Nanobody variants against an Actinomycetota glutathione S-transferase

This site on a glutathione S-transferase from Actinomycetota poses a problem of mixed chemistry. Arginines lie near acidic residues, so a charge that attracts one neighbor may repel another. Leucines and prolines offer nonpolar surface, where shape matters more than charge. A nanobody must accommodate both with its three binding loops, CDR1, CDR2 and CDR3.

Target sequence: MPKLPRILHITERSLWEAARVSGTYEVSTRGRTLQEEGFIHFSTREQLPRIAALLYGDYDGPDELVVLVVDPVRLGVPVRWEGMPPDGEEFPHVYGPVPVGAVVEVEPWG

Starting nanobody: EVQLVESGGGLVQPGGSLRLSCAASGFTFDKFDIIGWVRRAPGKGEELVARIILILDTTYYADSVKGRFTISADISKNTAYLQMNSLRVEDTAVYYCARRPLFRPIGSGFDIWGQGTLVTVSS

Computed backbone of the complex, before any changes:
Amino acid sequence: MPKLPRILHITERSLWEAARVSGTYEVSTRGRTLQEEGFIHFSTREQLPRIAALLYGDYDGPDELVVLVVDPVRLGVPVRWEGMPPDGEEFPHVYGPVPVGAVVEVEPWG
Amino acid sequence: EVQLVESGGGLVQPGGSLRLSCAASGFTFDKFDIIGWVRRAPGKGEELVARIILILDTTYYADSVKGRFTISADISKNTAYLQMNSLRVEDTAVYYCARRPLFRPIGSGFDIWGQGTLVTVSS
Repeated sequence: MPKLPRILHITERSLWEAARVSGTYEVSTRGRTLQEEGFIHFSTREQLPRIAALLYGDYDGPDELVVLVVDPVRLGVPVRWEGMPPDGEEFPHVYGPVPVGAVVEVEPWG
Repeated sequence: EVQLVESGGGLVQPGGSLRLSCAASGFTFDKFDIIGWVRRAPGKGEELVARIILILDTTYYADSVKGRFTISADISKNTAYLQMNSLRVEDTAVYYCARRPLFRPIGSGFDIWGQGTLVTVSS
């Protein structure tokens, strides 16, 4: 089977640090939870700058933004490539909690 | 408790104007919402009339209403609007306000719906 490319998720460092304590990351975008949304929104590396600008362009919080680099093979939950508004551009969506062991790198954003 | 409440419907002559309002209650519109107006005419299915993606400030209009209808939103008032100008008899329908989050797949429907407001265009 071919190796799957890494998928990326921008978030606040404090949310990632909380997940390291609990063992799973369960936050979708900007304070919306996995339970509320049903999945966690991810991007490719090529998609990420535009999505970060959309989600965090007006971000002025005290927290550092970080990028979770995830190995899809380690997830144990489905990843679906789904079209999003307005143009139907496909993004990887993770349908379940992300175990901390699936996060292979944490990169500072910005 | 989570609901959308439409207002502003009524009887109007052809060529007239109405402004529909859609107030959110039990939740607050945020910039990552998509708000739409859907209409159902007697004996017809649903038609998405207009939709706005708030963070992008981008709109869609059905061909049947382009140039006559304008969707907008005022997040500070927790309200969306549909301005309907140059109304025609075929615009007669129940108009529903609806909302969905931006970060759901394009095939997802709206998840919060209003009760509808009747617009009747008749001489």

All structures and binding effects here come from computation rather than measurement. Residues are numbered sequentially along each chain, not by an antibody scheme. Each variant is built on and compared with the working design, the best one so far.

1. Owing to P101D in CDR3, the complex is predicted to strengthen. The binder's Pro101 only grazes target Arg32 and Glu37, whereas Asp101 forms a salt bridge with Arg32. That pairing appears to outweigh both the nearby negative charge of Glu37 and the loss of binder Asp30's bridge to the same arginine. Binder Phe103 also shifts, leaving target Met84 to pack against Arg32 and hydrogen-bond through its backbone to His41. P101D enters the working design.

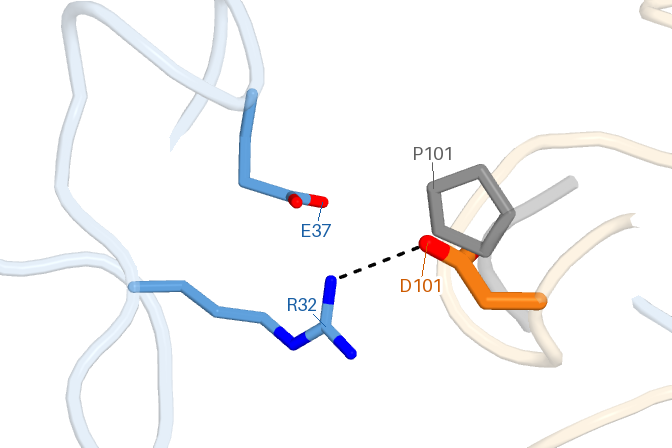
P101D beside target Arg32 and Glu37, with the old side chain in gray, the new one in orange and target residues in blue. Only one of the repeated predictions is pictured each time, with dashes for its possible hydrogen bonds; the text follows the consensus of the predictions, so the two can differ.

2. The variant carrying I34L in CDR1 and L102D in CDR3 has far lower predicted affinity than the working design. Both original side chains rest against Pro85, in a target loop. A carboxylate plausibly suits that nonpolar ring poorly, but no reliable bound structure emerges, and the two effects cannot be separated. Neither replacement is kept.

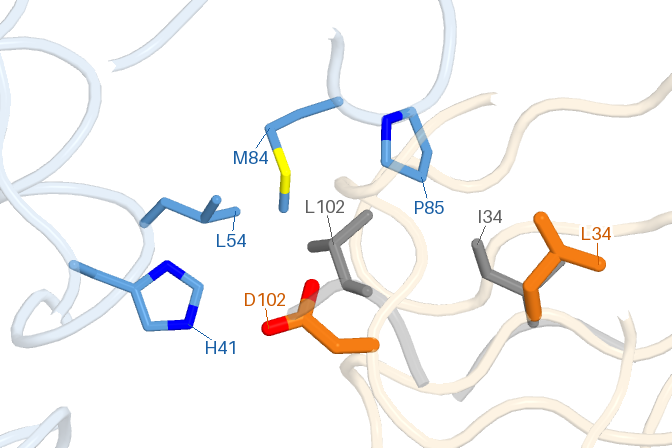
I34L and L102D, overlaid on the earlier design's pose, with target His41, Leu54, Met84 and Pro85.

3. For F32W in CDR1 with F103L in CDR3, the computed effect on binding is strongly favorable. Trp32 keeps the contact with Leu55 on a target helix, now with a larger ring. Leu103 gives up packing against target Thr29 and His41 but retains the Arg32 contact and the backbone hydrogen bond to His41. Elsewhere, binder Arg104 gains a salt bridge with target Glu37, binder Arg99 is no longer close to the like charge of target Arg32, and binder Leu56 leaves target Pro86. Better charge pairing may contribute, though neither replacement can be credited alone. Both are carried forward.

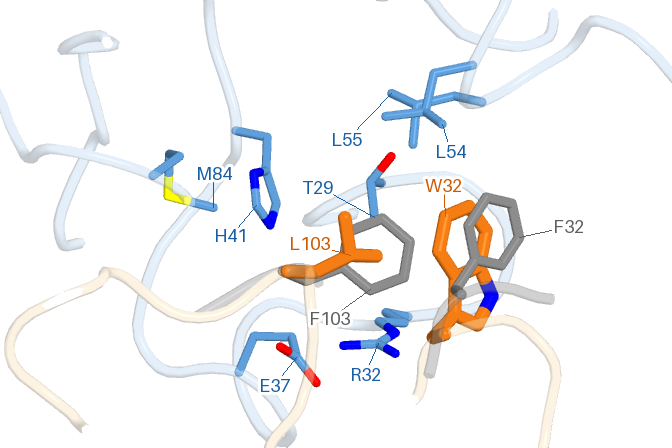
F32W and F103L among target residues including Thr29, Arg32, His41 and Leu55.

4. Combining I34P in CDR1 with I106G in CDR3 greatly hurts predicted binding, leaving the nanobody's placement uncertain. In the working design, Ile34 meets target Pro85, while Ile106 lies along target Gly83, Met84 and Pro85 and shares a backbone hydrogen bond with Gly83. Glycine removes the packing side chain and proline restricts the backbone, so either could be responsible. Both isoleucines stay.

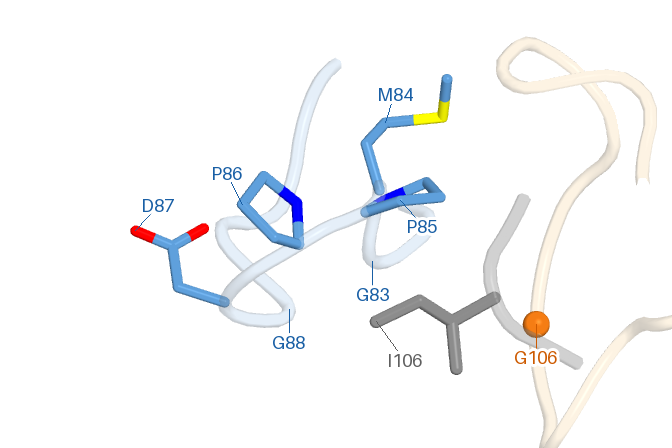
I106G, overlaid on the earlier design's pose, along target Gly83 to Gly88.

5. Relative to the working design, L102P makes the modelled interaction much weaker. Leu102 normally leans on target Pro85, and the variant has no dependable bound arrangement. Proline is also nonpolar, so its shorter reach or its constraint on the CDR3 backbone may be the difficulty. Leu102 is retained.

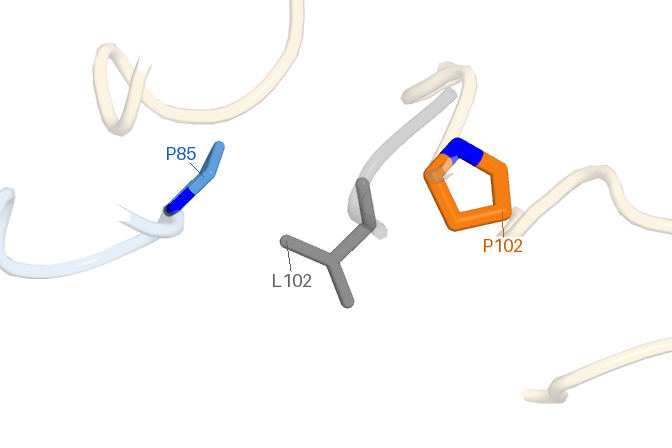
L102P next to target Pro85.

6. With W32Y in CDR1 and I53R in CDR2, the complex is expected to weaken sharply. Trp32 and Ile53 make nonpolar contacts with target Leu55 and Pro86, respectively. Both replacements add polarity, and arginine could be especially costly to bury, but the variant cannot be placed well enough to tell. The pair is set aside.

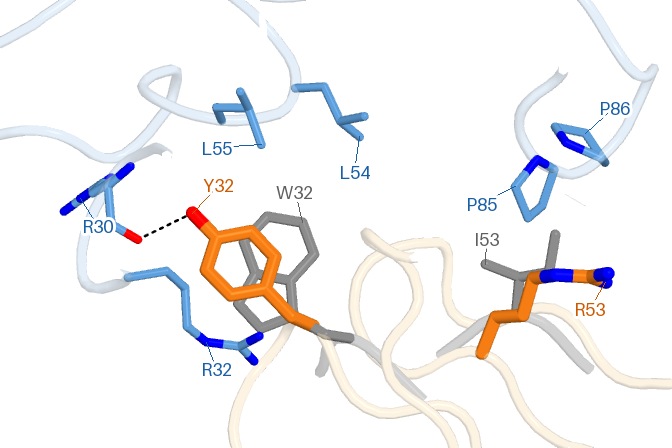
W32Y and I53R with target Arg30, Arg32, Leu54, Leu55, Pro85 and Pro86.

7. The I34M variant's predicted affinity is lower than that of the working design. Branched Ile34 sits against target Pro85, while the more flexible methionine scarcely reaches it. Binder Leu56 and Leu103 gain contacts with target Pro86 and His41, respectively, without making up the difference. Shape seems to matter at this CDR1 position, and Ile34 stays.

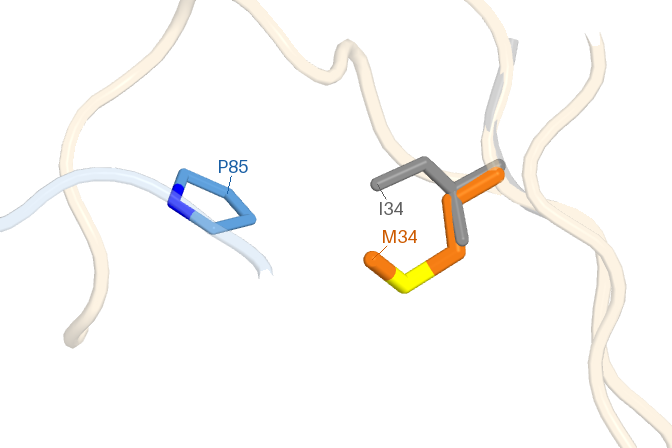
I34M beside target Pro85.

8. For W32Y together with I106F, the computed effect is strongly unfavorable. Tyr32 still meets target Leu55. Phe106 preserves the isoleucine's contacts, including the backbone hydrogen bond, and extends to target Pro86 and Gly88, while binder Leu103 loses its packing against target Arg32. These contacts do not readily explain so large a loss. Neither replacement is adopted.

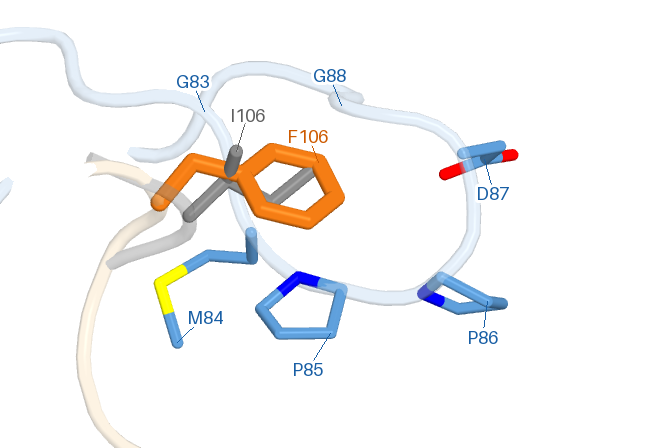
I106F along the target stretch from Gly83 to Gly88.

9. The D101Y replacement hurts predicted binding. Tyrosine packs against target Arg32 and Glu37, but offers Arg32 a hydrogen bond in place of a salt bridge. Nearby, binder Leu103 loses its contact with that arginine, and binder Arg104 loses its bridge to Glu37. Charge pairing appears more valuable here than added aromatic surface, and Asp101 remains.

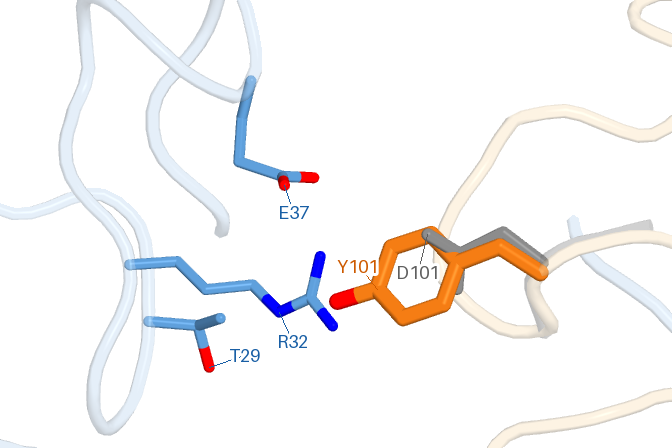
D101Y with target Thr29, Arg32 and Glu37.

10. Compared with the working design, R104S in CDR3 makes the predicted interaction far weaker. Arg104 holds target Glu37 through a salt bridge and a hydrogen bond to its backbone. Short, neutral serine makes neither and only brushes target Met84 and Pro85. Losing this polar anchor is the likely cause, and Arg104 is kept.

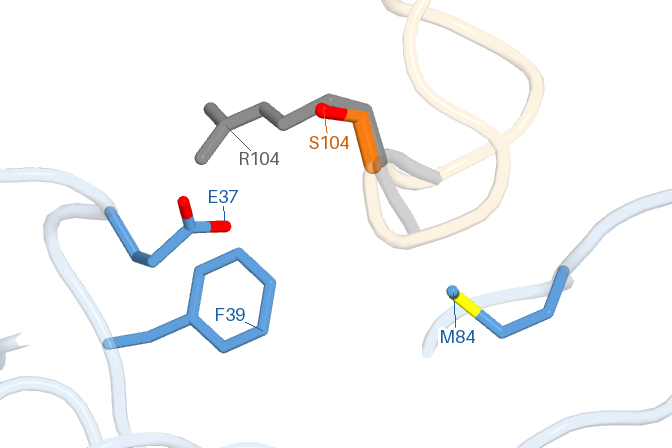
R104S with target Glu37, Phe39 and Met84.

11. Owing to D101W and L103E together, the modelled complex weakens greatly and has no trustworthy geometry. Tryptophan removes the charge that pairs with target Arg32, and glutamate replaces the leucine that packs against it. An acid at binder position 103 evidently fails to stand in for Asp101 in this combination, though the individual costs are unknown. The working design is unchanged.

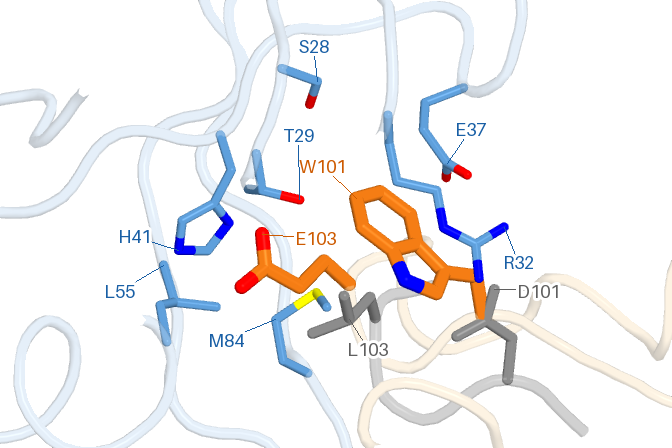
D101W and L103E among target residues including Thr29, Arg32, Glu37 and His41.

12. The variant with I55Y in CDR2 and R100P in CDR3 has much lower computed affinity. Ile55 ordinarily rests on target Leu54, while Arg100 makes only glancing contact with target Pro85. Tyrosine might crowd the target helix, or proline might distort CDR3, but there is no convincing bound structure to distinguish these possibilities. Both are dropped.

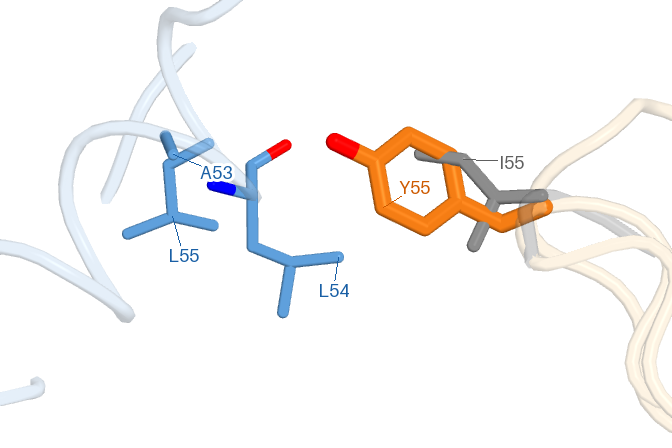
I55Y, overlaid on the earlier design's pose, with target Ala53, Leu54 and Leu55.

13. For L102Y, the predicted effect on binding is essentially null. Tyrosine maintains the contact with target Pro85 and also reaches Leu54, while binder Leu56 and Leu103 pick up target Pro86 and His41, respectively. Position 102 seems to have room for an aromatic ring, yet the extra contacts bring no clear benefit. The working design keeps leucine.

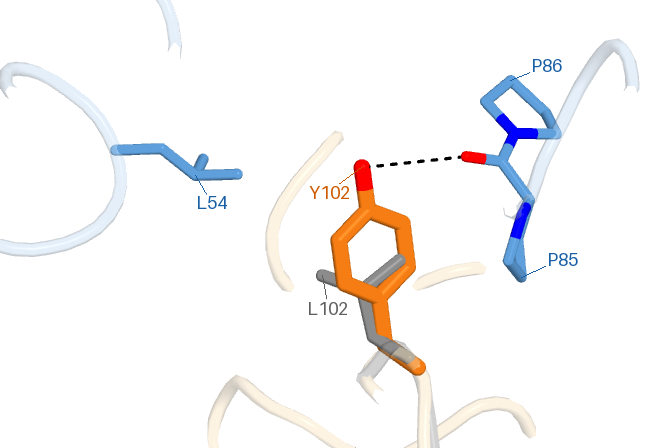
L102Y with target Leu54, Pro85 and Pro86.

14. Pairing R104E with I106L severely hurts modelled binding. Leu106 reproduces the isoleucine's packing and its backbone bond to target Gly83. Glu104, however, loses the arginine's hold on target Glu37 and merely skims Met84 and Pro85. Given the R104S result, losing the arginine is the likelier cause, although I106L is not tested alone. Neither is carried forward.

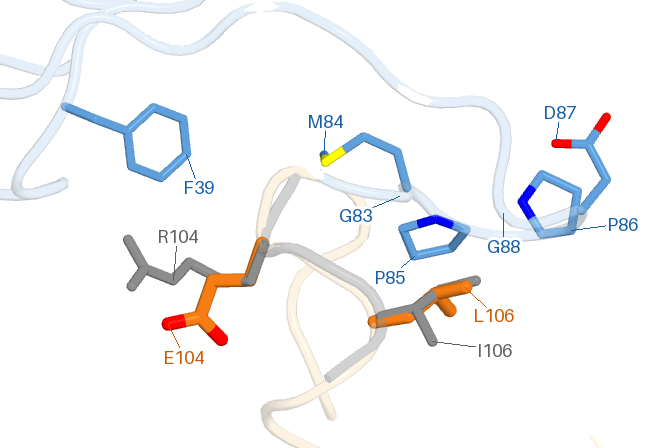
R104E and I106L with target Phe39 and the stretch from Gly83 to Gly88.

15. Relative to the working design, R100Y makes the computed interaction much weaker. Tyrosine settles against target Pro85, which arginine hardly contacts, so the interface contacts do not account for the loss. Arg100 may instead support the shape or charge balance of CDR3. It stays in place.

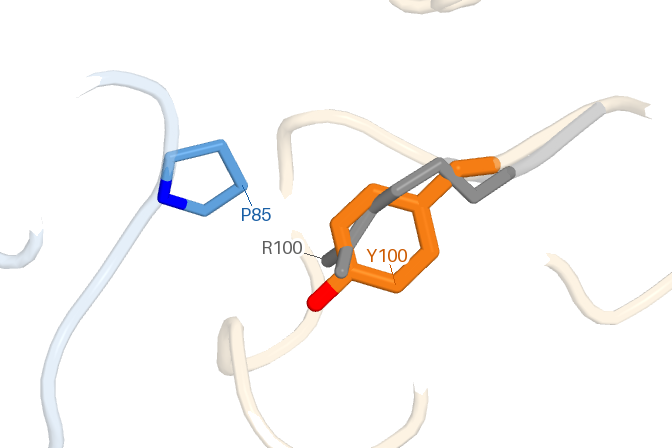
R100Y beside target Pro85.

16. With K31N in CDR1 and R100Y in CDR3, the complex is predicted to weaken greatly. Lys31 forms a salt bridge with target Asp58 while lying near the like charge of Arg30, whereas Asn31 finds no lasting partner. Tyr100 again meets target Pro85. Because R100Y alone causes a large loss, the contribution of K31N is unresolved. Neither is kept.

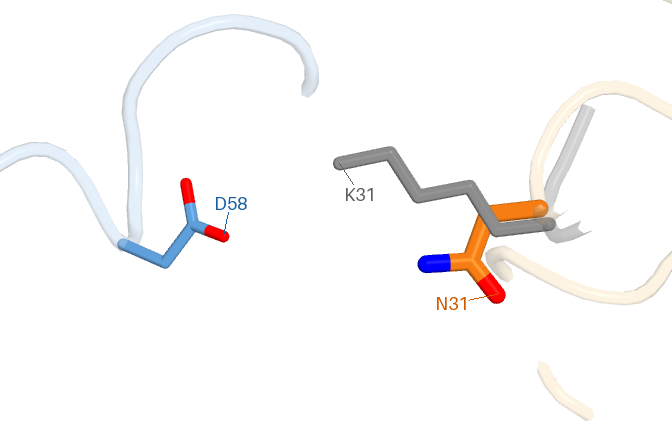
K31N near target Asp58.

The best design overall is variant 3, which carries F32W, P101D and F103L. It is predicted to bind far better than the starting nanobody, with moderate confidence in its modelled interface.

Final nanobody: EVQLVESGGGLVQPGGSLRLSCAASGFTFDKWDIIGWVRRAPGKGEELVARIILILDTTYYADSVKGRFTISADISKNTAYLQMNSLRVEDTAVYYCARRDLLRPIGSGFDIWGQGTLVTVSS

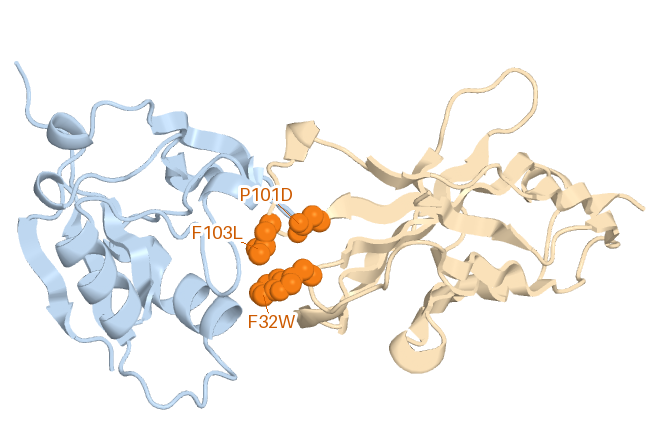
The whole final complex, with the target in pale blue, the binder in pale orange and the side chains from F32W, P101D and F103L as orange spheres.

Against this target, the predictions favor a CDR3 that meets both charges of the Arg32 and Glu37 patch, with aspartate at binder position 101 for the arginine and arginine at 104 for the glutamate. Single replacements support both choices. Between them, Leu103 packs against target Arg32 and bonds through its backbone to His41. It is favored as a pair with binder Trp32, which covers target Leu55.

The rest of the modelled interface is mostly nonpolar. Target Pro85 is best served by isoleucine at binder position 34 and by leucine or tyrosine at 102. Binder Ile106 follows the target strand at Gly83 and Met84, and Pro105 rests against target Phe39, Glu82 and Met84. Binder Ile53 and Ile55 meet target Pro86 and Leu54, and Lys31 adds a salt bridge to target Asp58, though no variant isolates these last five binder positions.

The predictions argue against removing the charges at 101 and 104, placing proline at 102 or methionine at 34, and exchanging Arg100 for tyrosine. Less directly, they discourage charged side chains facing target Pro85 and Pro86. Added contact alone is a poor guide, since tyrosine at 100, 101 or 102 packs against more of the target without improving predicted binding.